# Refining a nanobody against a bacterial DNA-binding protein

The starting design is a 122-residue nanobody that sits across helices and a strand of a DNA-binding protein from the Terrabacteria group.

Target sequence: MEQQGKPGKEWLETLLKLMGLPAEVKLDYRSNGLSDSDECWLIINDNQLKPEQIALLLGNGGEGLDAIQYLANTLINLSVDSSEQQGFTVELCGYRLKRQEELKIWVQQIAQQVRQTGREIEMSSLSSAERRQIHSFLQDSPDLETESRGQEPDRRLVIKPR

Starting nanobody: QVQLVESGGGSVQAGGSLRLSCAASGSTFGIYAMGWYRQAPGKQRELVAAISRDGSEAYADFVKGRFTISRDNAKNTVYLQMNSLKPEDTAVYYCKALDILDLLRGITVDYWGQGTQVTVSS

Co-folded model of the target and the binder:
């Protein structure tokens, strides 16, 4: 249900104002298709923030955004029955969505090098999740092929011409 | 704007080693990926090695374990240790960076250094 979205938006806008980083927050409900309740996304409008303010909110590796999200999930729900509690995701600049997009863009640049040179490129120090994501990004590329080589923890991903 | 400064190039005999450095400045939020490309006379610029801020690495096939990329995120600096150098490694080596804030805003701008010459004598 959407009952806690407006209180969540107001709470976050108040927090940002108190932090000296005022910005509007947009509500966005995202359904996973499996549940009675939708995910409630609190999206901070980055148009009103300077780059250094964005960096401050995100923190190292998104730690700042994660902390705000933890507070949102903890504090907004304090006066709400357990059956009516709402999960919140706090977002800025598409950070959570675009973390996968960062890898995708980088992989596309690597793939273009494979296309240009005709030679394979080997990627290492990837998690198993990252290898799956890269396979997925490139599976619809008819001119490229991806192959995992080796064994954990040294398992590598190779991008090569098909 | 992001600025990249390479150093560590020079001349070396075949079988020798060099260590290239590239320092980035002007990034407010930091650099997602940094890497090295090379361009020999008459050839296209090609990837040598790259590394993300999460430590994921990419290597061209001609490296064959001879080069190792590493990164100091606090200094926004990338290093390329080049061992067992061959005359065919002779090229201008360019540093490249992908800026995090540009990527988060959907802007795909590549930042390049001015290049550093590596010459390997047989």
């Amino acid at each position: 249900m959407e009952q806690q979205g407006k209180p969540g938006k107001e709470w976050l806008e108040t927090l940002l104002k108190l932090m000296g980083l005022p910005a509007e927050v947009k509500l966005d409900y995202r359904s996973n298709g499996l549940s009675d309740s939708d995910e409630c996304w609190l999206i901070i409008n980055d148009n009103q923030l300077k780059p250094e303010q964005i960096a401050l909110l995100l923190g190292n590796g998104g730690e700042g955004l994660d902390a705000i999200q933890y507070l949102a999930n903890t504090l907004i729900n304090l006066s709400v029955d357990s059956s009516e509690q709402q999960g919140f995701t706090v977002e800025l600049c598409g950070y959570r969505l675009k973390r996968q997009e960062e890898l995708k863009i980088w992989v596309q640049q690597i793939a273009q090098q494979v296309r240009q040179t005709g030679r394979e490129i080997e990627m290492s120090s990837l998690s198993s999740a990252e290898r799956r994501q890269i396979h997925s990004f490139l599976q619809d590329s008819p001119d490229l092929e991806t192959e995992s080589r080796g064994q954990e923890p040294d398992r590598r991903l190779v991008i090569k011409p098909r | 704007q992001v600025q990249l400064v390479e150093s560590g190039g020079g001349s070396v005999q075949a079988g020798g080693s060099l260590r290239l450095s590239c320092a980035a400045s002007g990034s407010t939020f930091g650099i997602y990926a940094m890497g090295w490309y090379r361009q020999a006379p008459g050839k296209q610029r090609e990837l040598v090695a790259a590394i993300s801020r999460d430590g994921s690495e990419a290597y061209a096939d001609f490296v064959k374990g001879r080069f190792t990329i590493s990164r100091d995120n606090a200094k926004n600096t990338v290093y390329l240790q080049m061992n067992s150098l061959k005359p065919e490694d002779t090229a201008v080596y360019y540093c490249k960076a992908l800026d995090i804030l540009d990527l988060l805003r959907g802007i795909t701008v590549d930042y390049w250094g001015q290049g550093t010459q590596v010459t390997v004598s047989s």

All structures and binding outcomes here are predicted computationally, not measured. Numbering is sequential along each chain rather than by an antibody scheme.

Binder residues from all three CDR loops (Y32, A33, A50, S52, S56 and L98) surround the target's helical W106. Binder E57 and Y59 form backbone hydrogen bonds with target S124 and E122, while the framework meets target Q113, Q116 and R119. Each candidate is made from, and compared with, the best design so far, called the incumbent.

## 1. Y32P, R53N, G55K, K96A

Together, Y32P, R53N, G55K and K96A rank far worse. In the incumbent, Y32 rests on target E102 and W106, and K96 hydrogen-bonds to target Q109. Both side chains are replaced, and proline may distort CDR1, but the candidate has no reliable placement from which to assign blame.

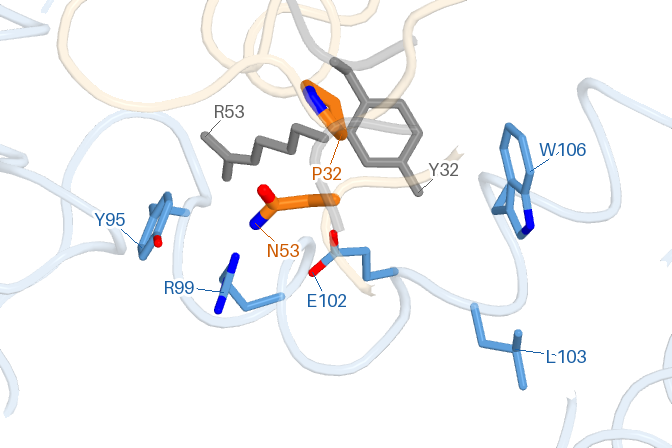
R53N and Y32P near target R99, E102 and W106, with old side chains gray, new ones orange and target residues blue. Throughout, dashed lines are the polar contacts of just the one model drawn; the text goes by what most predictions agree on, which may be fewer bonds.

## 2. A33G, Y59E, R105S

The calculation disfavors A33G, Y59E and R105S. Glycine lacks the methyl group that touched target W106. E59 keeps its backbone bond but brings a negative charge beside target E122, and S105 loses arginine's glancing contacts. Any of these could contribute.

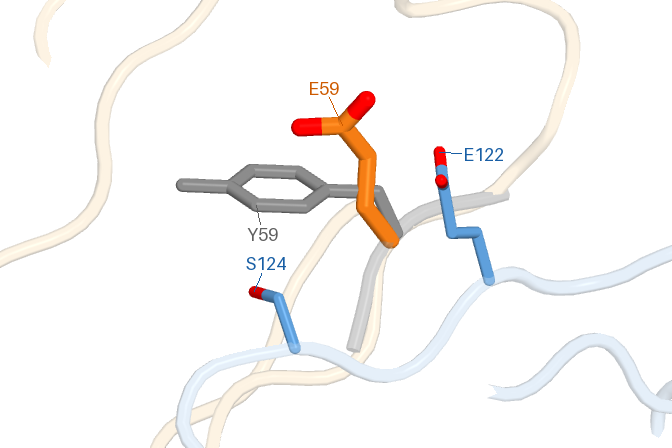
Y59E beside target E122 and S124.

## 3. A50K

A50K is far inferior by the score. Alanine fits against target W106, whereas the lysine candidate cannot be placed confidently. There is probably too little room for a long, charged side chain.

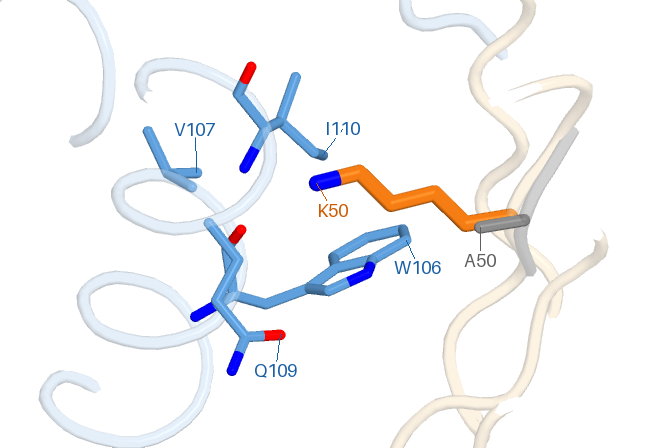
A50K overlaid on the incumbent's pose, near target W106, Q109 and I110.

## 4. S52L, S56T, Y59L, L98I

The candidate with S52L, S56T, Y59L and L98I ranks worse. T56 adds contact with target L126, and L59 preserves the strand pairing. L52 still meets target W106, but I98 and A33 draw away from it, suggesting a poorer fit around the ring.

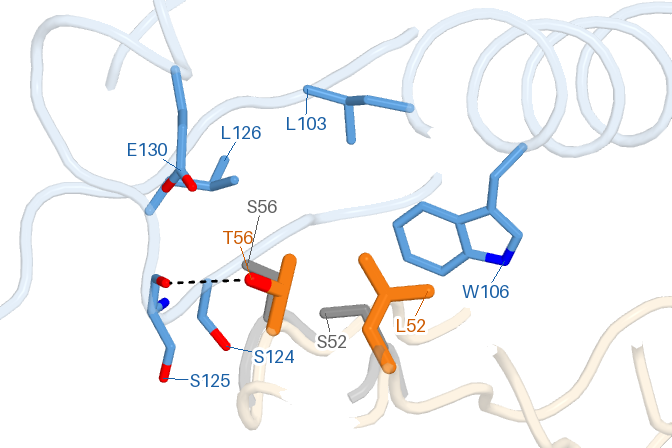
S56T and S52L with target W106, S125 and L126.

## 5. S52F

S52F is strongly disfavored by the calculation. Serine lies against target W106, and no dependable pose emerges with phenylalanine. The added ring probably crowds the tryptophan.

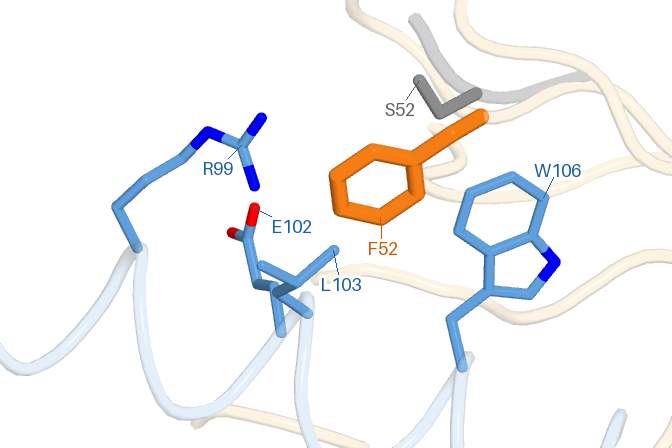
S52F near target E102, L103 and W106.

## 6. A50K, A58T, K96R, L103I

Combining A50K, A58T, K96R and L103I gives a far worse ranking. The model cannot settle on a complex. A50K, beside target W106, had this effect alone, so little can be learned about its companions.

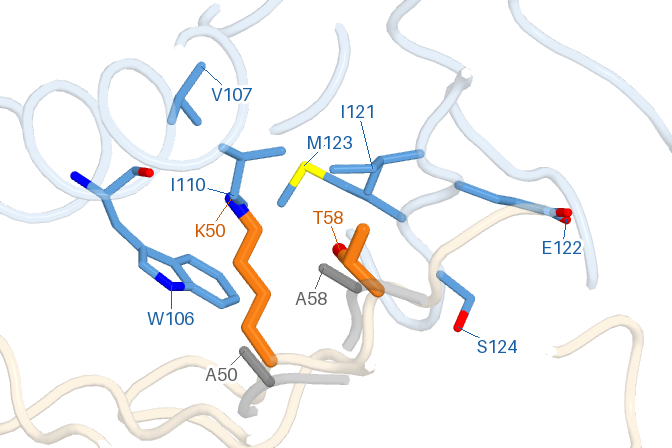
A58T and A50K overlaid on the incumbent's pose, near target W106, I110 and M123.

## 7. A33D, E57D, Y59P

By the score, A33D, E57D and Y59P make a far inferior candidate. Without a trustworthy pose, only chemistry suggests why. Proline lacks the amide hydrogen used in strand pairing, and D33 would press a charge against target W106.

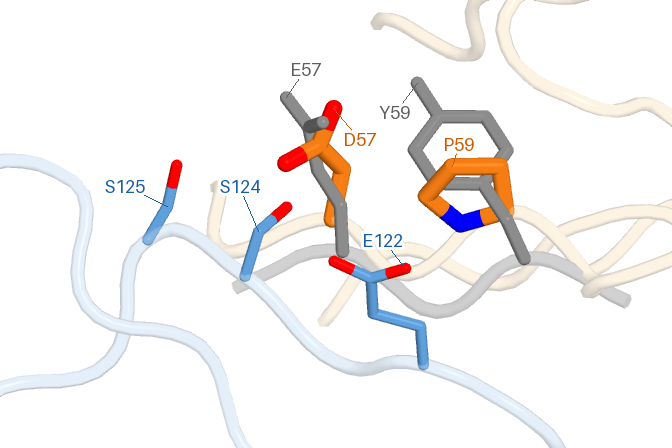
E57D and Y59P overlaid on the incumbent's pose, along target E122, S124 and S125.

## 8. S56N

S56N ranks better and replaces the starting design as incumbent. Like serine, asparagine touches target W106 and hydrogen-bonds to the backbone of target S125. It also reaches target L126 and forms a hydrogen bond to target E130. Extending the contacts while keeping the old ones plausibly explains the gain.

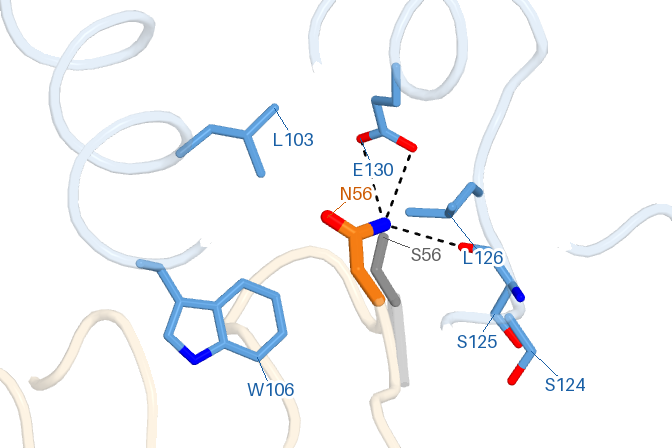
S56N among target W106, S125, L126 and E130.

## 9. E57I

E57I ranks about level with the incumbent and is not kept. A side-chain hydrogen bond to target S124 disappears, but the backbone bond survives and is apparently the one that matters.

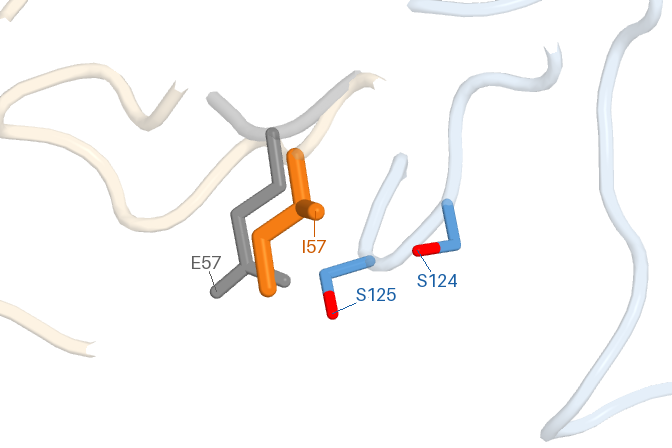
E57I beside target S124 and S125.

## 10. A33K, S52R, R53H, D110S

A33K, S52R, R53H and D110S are heavily disfavored by the calculation. No convincing placement is found. Two small neighbors of target W106 become long and charged, a likely source of crowding, and the aspartate that bonded to target Q109 is gone.

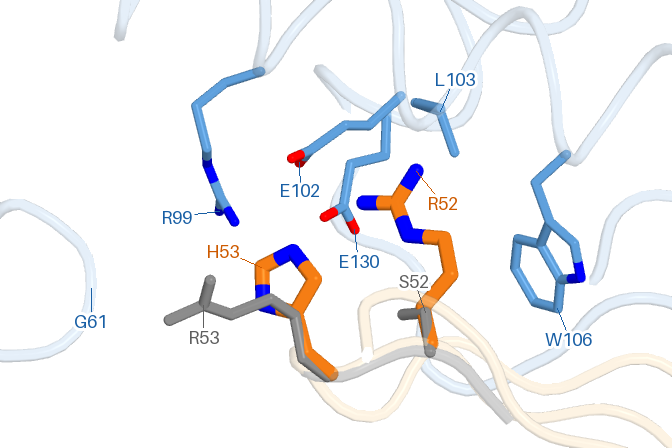
R53H and S52R overlaid on the incumbent's pose, near target R99, E102 and W106.

## 11. S52L

On its own, S52L ranks far worse. Leucine still touches target W106, but binder Y32 and N56 lose that contact, and N56 also loses its bond to target S125. The bulkier residue seems to displace its neighbors.

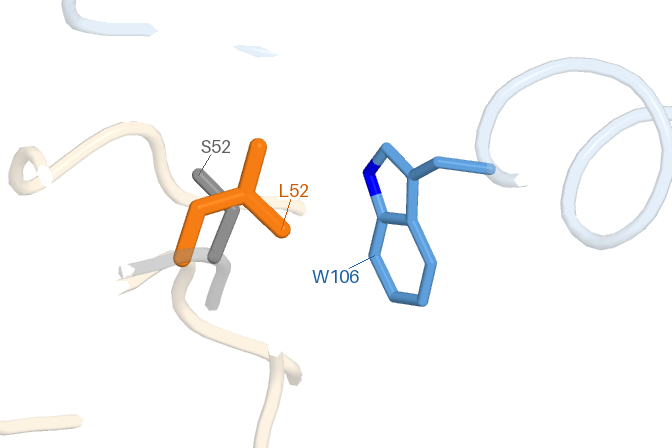
S52L against target W106.

## 12. A58E

A58E proves far inferior by the score. Alanine grazes a largely hydrophobic patch that includes target W106, I110, I121 and M123. Glutamate yields no credible pose, perhaps because burying a carboxylate there is costly.

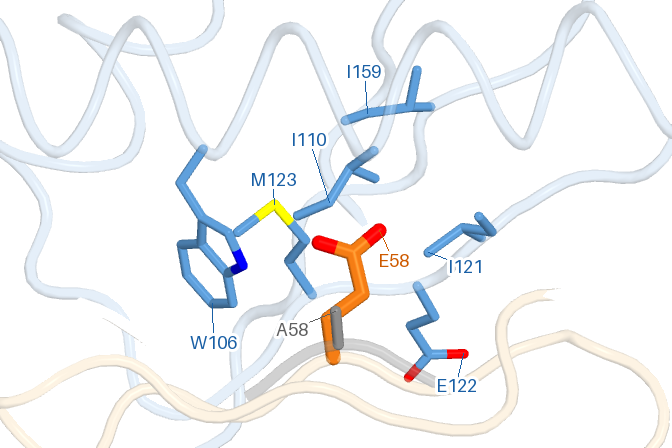
A58E overlaid on the incumbent's pose, facing target W106, I110, I121 and M123.

## 13. D54R, E57I, D102L

D54R, E57I and D102L are together favored by the calculation, and all three enter the incumbent. D54R removes a like-charge pairing with target E130, although its salt bridge to target R99 becomes a contact between positive residues. I57 adds packing against target S125, while L102 has no lasting target contact.

The pose also shifts. Binder A58 meets target I110 and binder I100 meets target E102 and I105, as Y32 and A33 leave target W106. E57I was neutral alone, and no single substitution can take the credit.

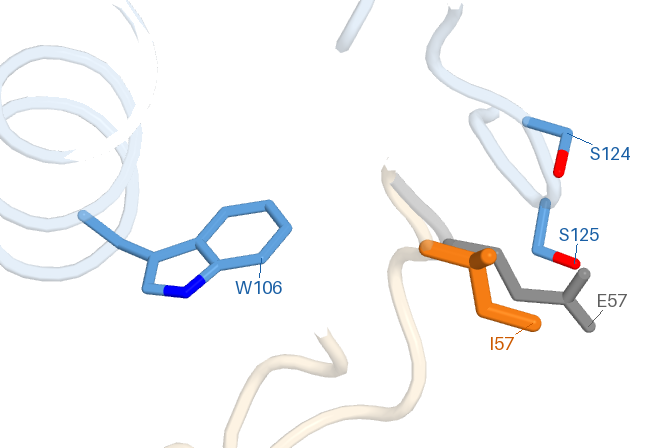
E57I with target W106, S124 and S125.

## 14. S52N, L104F, I107E, V109G

With S52N, L104F, I107E and V109G, the candidate is superior by the score and becomes the incumbent. N52 stays against target W106, and position 104 trades target E101 and I105 for K98. Positions 107 and 109 have no persistent target contact before or after.

The binder moves again, bringing F29 onto target A55 and L58, and Y32 onto target E102. The source of the gain is not isolated, but polar asparagine appears tolerated where leucine was not.

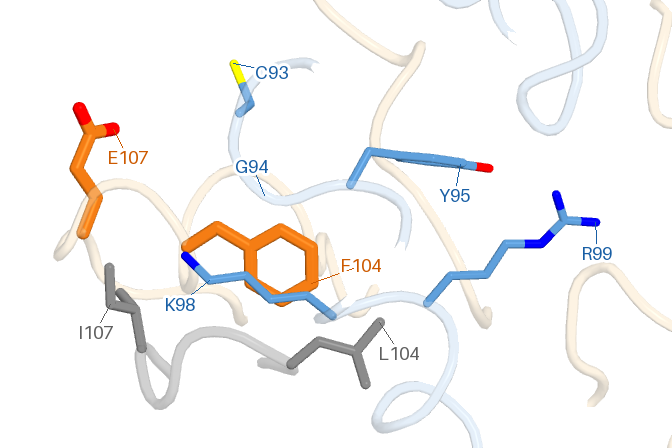
L104F and I107E, with the old binder overlaid on the new pose, shown with target Y95 and K98.

## 15. F29S

F29S leaves the ranking essentially unchanged, so the incumbent stands. Phenylalanine covers target I54, A55 and L58, whereas serine only skims target G59, N60 and G61. The contacts do not explain why the lost packing costs so little.

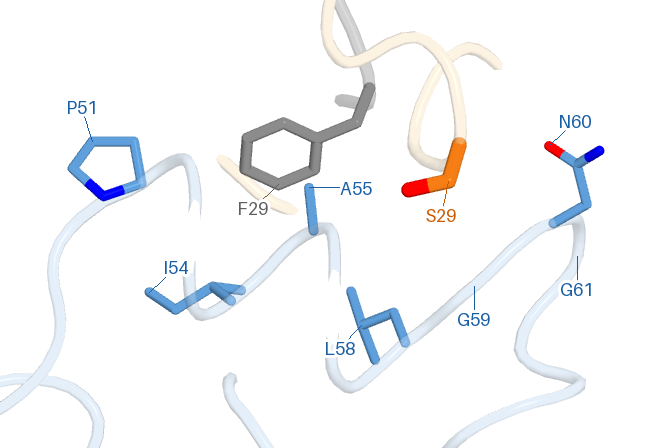
F29S near target I54, A55, L58 and N60.

## 16. R53S, I57R, F104L

R53S, I57R and F104L roughly tie with the incumbent and are not carried forward. S53 gives up a salt bridge to target E102, and binder I100 and L101 lose packing. In possible compensation, R57 hydrogen-bonds to target S125, and L104 adds contact with target C93 and Y95.

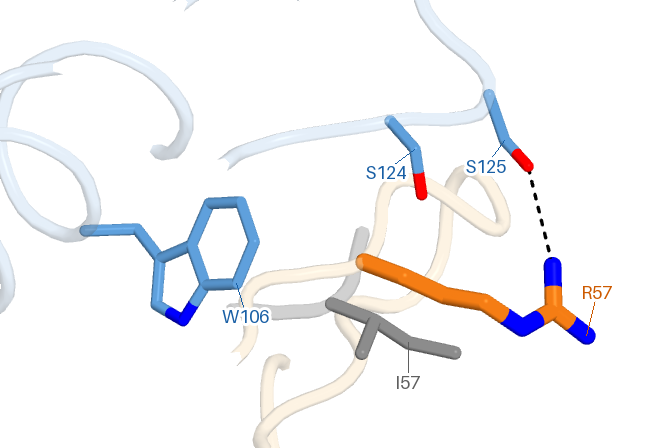
I57R near target W106, S124 and S125.

## 17. I51R, G55L, D110T

The combination of I51R, G55L and D110T ranks worse. Positions 51 and 55 remain marginal to the interface, while T110 loses the hydrogen bond to target Q109. Binder A50 also leaves target W106, and F29 leaves target L58, so the penalty may be partly indirect.

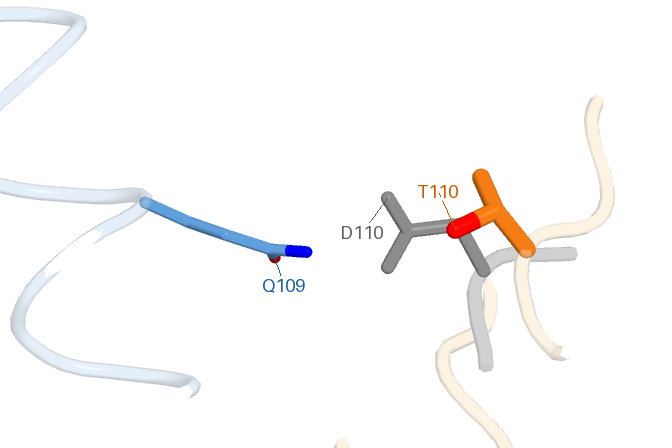
D110T beside target Q109.

## 18. F29V, Y32D, I100D

F29V, Y32D and I100D are disfavored by the calculation. V29 retains packing only with target A55. Both aspartates approach target E102, where repulsion is likely. Binder positions 32 and 98 lose contact with target W106, and D110 loses its bond to target Q109.

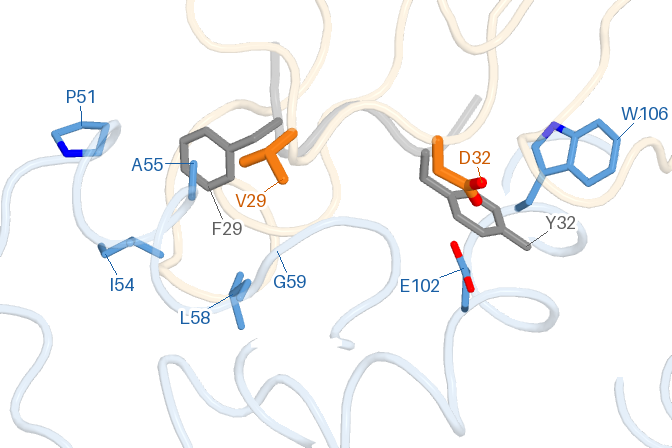
F29V and Y32D near target A55, L58, E102 and W106.

## The final design

Candidate 14 is the overall best and ranks far better than the start. It carries S52N, D54R, S56N, E57I, D102L, L104F, I107E and V109G, and its interface is predicted with confidence.

Final sequence: QVQLVESGGGSVQAGGSLRLSCAASGSTFGIYAMGWYRQAPGKQRELVAAINRRGNIAYADFVKGRFTISRDNAKNTVYLQMNSLKPEDTAVYYCKALDILLLFRGETGDYWGQGTQVTVSS

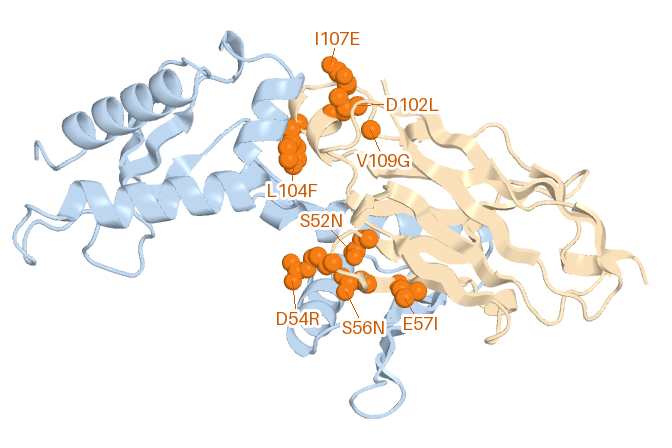
The final complex, with the target pale blue, the binder pale orange and side chains that differ from the start as orange spheres.

## What this target wants from a binder

The predictions favor a close fit around target W106, with alanines at binder positions 33 and 50, a compact polar residue at 52, and Y32 and L98 completing the enclosure. Asparagine at 56, the only substitution favored on its own, links this site to target S125, L126 and E130. Alanine at 58 suits the hydrophobic patch at target I110.

The favored designs also pair the backbones of binder positions 57, 59 and 61 with target S124, E122 and E120, and hold target Q109 through K96 and D110. In the final model, hydrophobic I100, L101 and F104 lie along the target's helical surface, while R53, R54 and R105 form salt bridges with target E102, E130 and D46. Binder positions 29 and 57 tolerate quite different side chains.

The calculation most clearly disfavors lysine at binder position 50, bulky hydrophobic residues at 52 and glutamate at 58. Combined substitutions suggest also avoiding proline in the paired strand and acidic side chains facing target E102 or E122.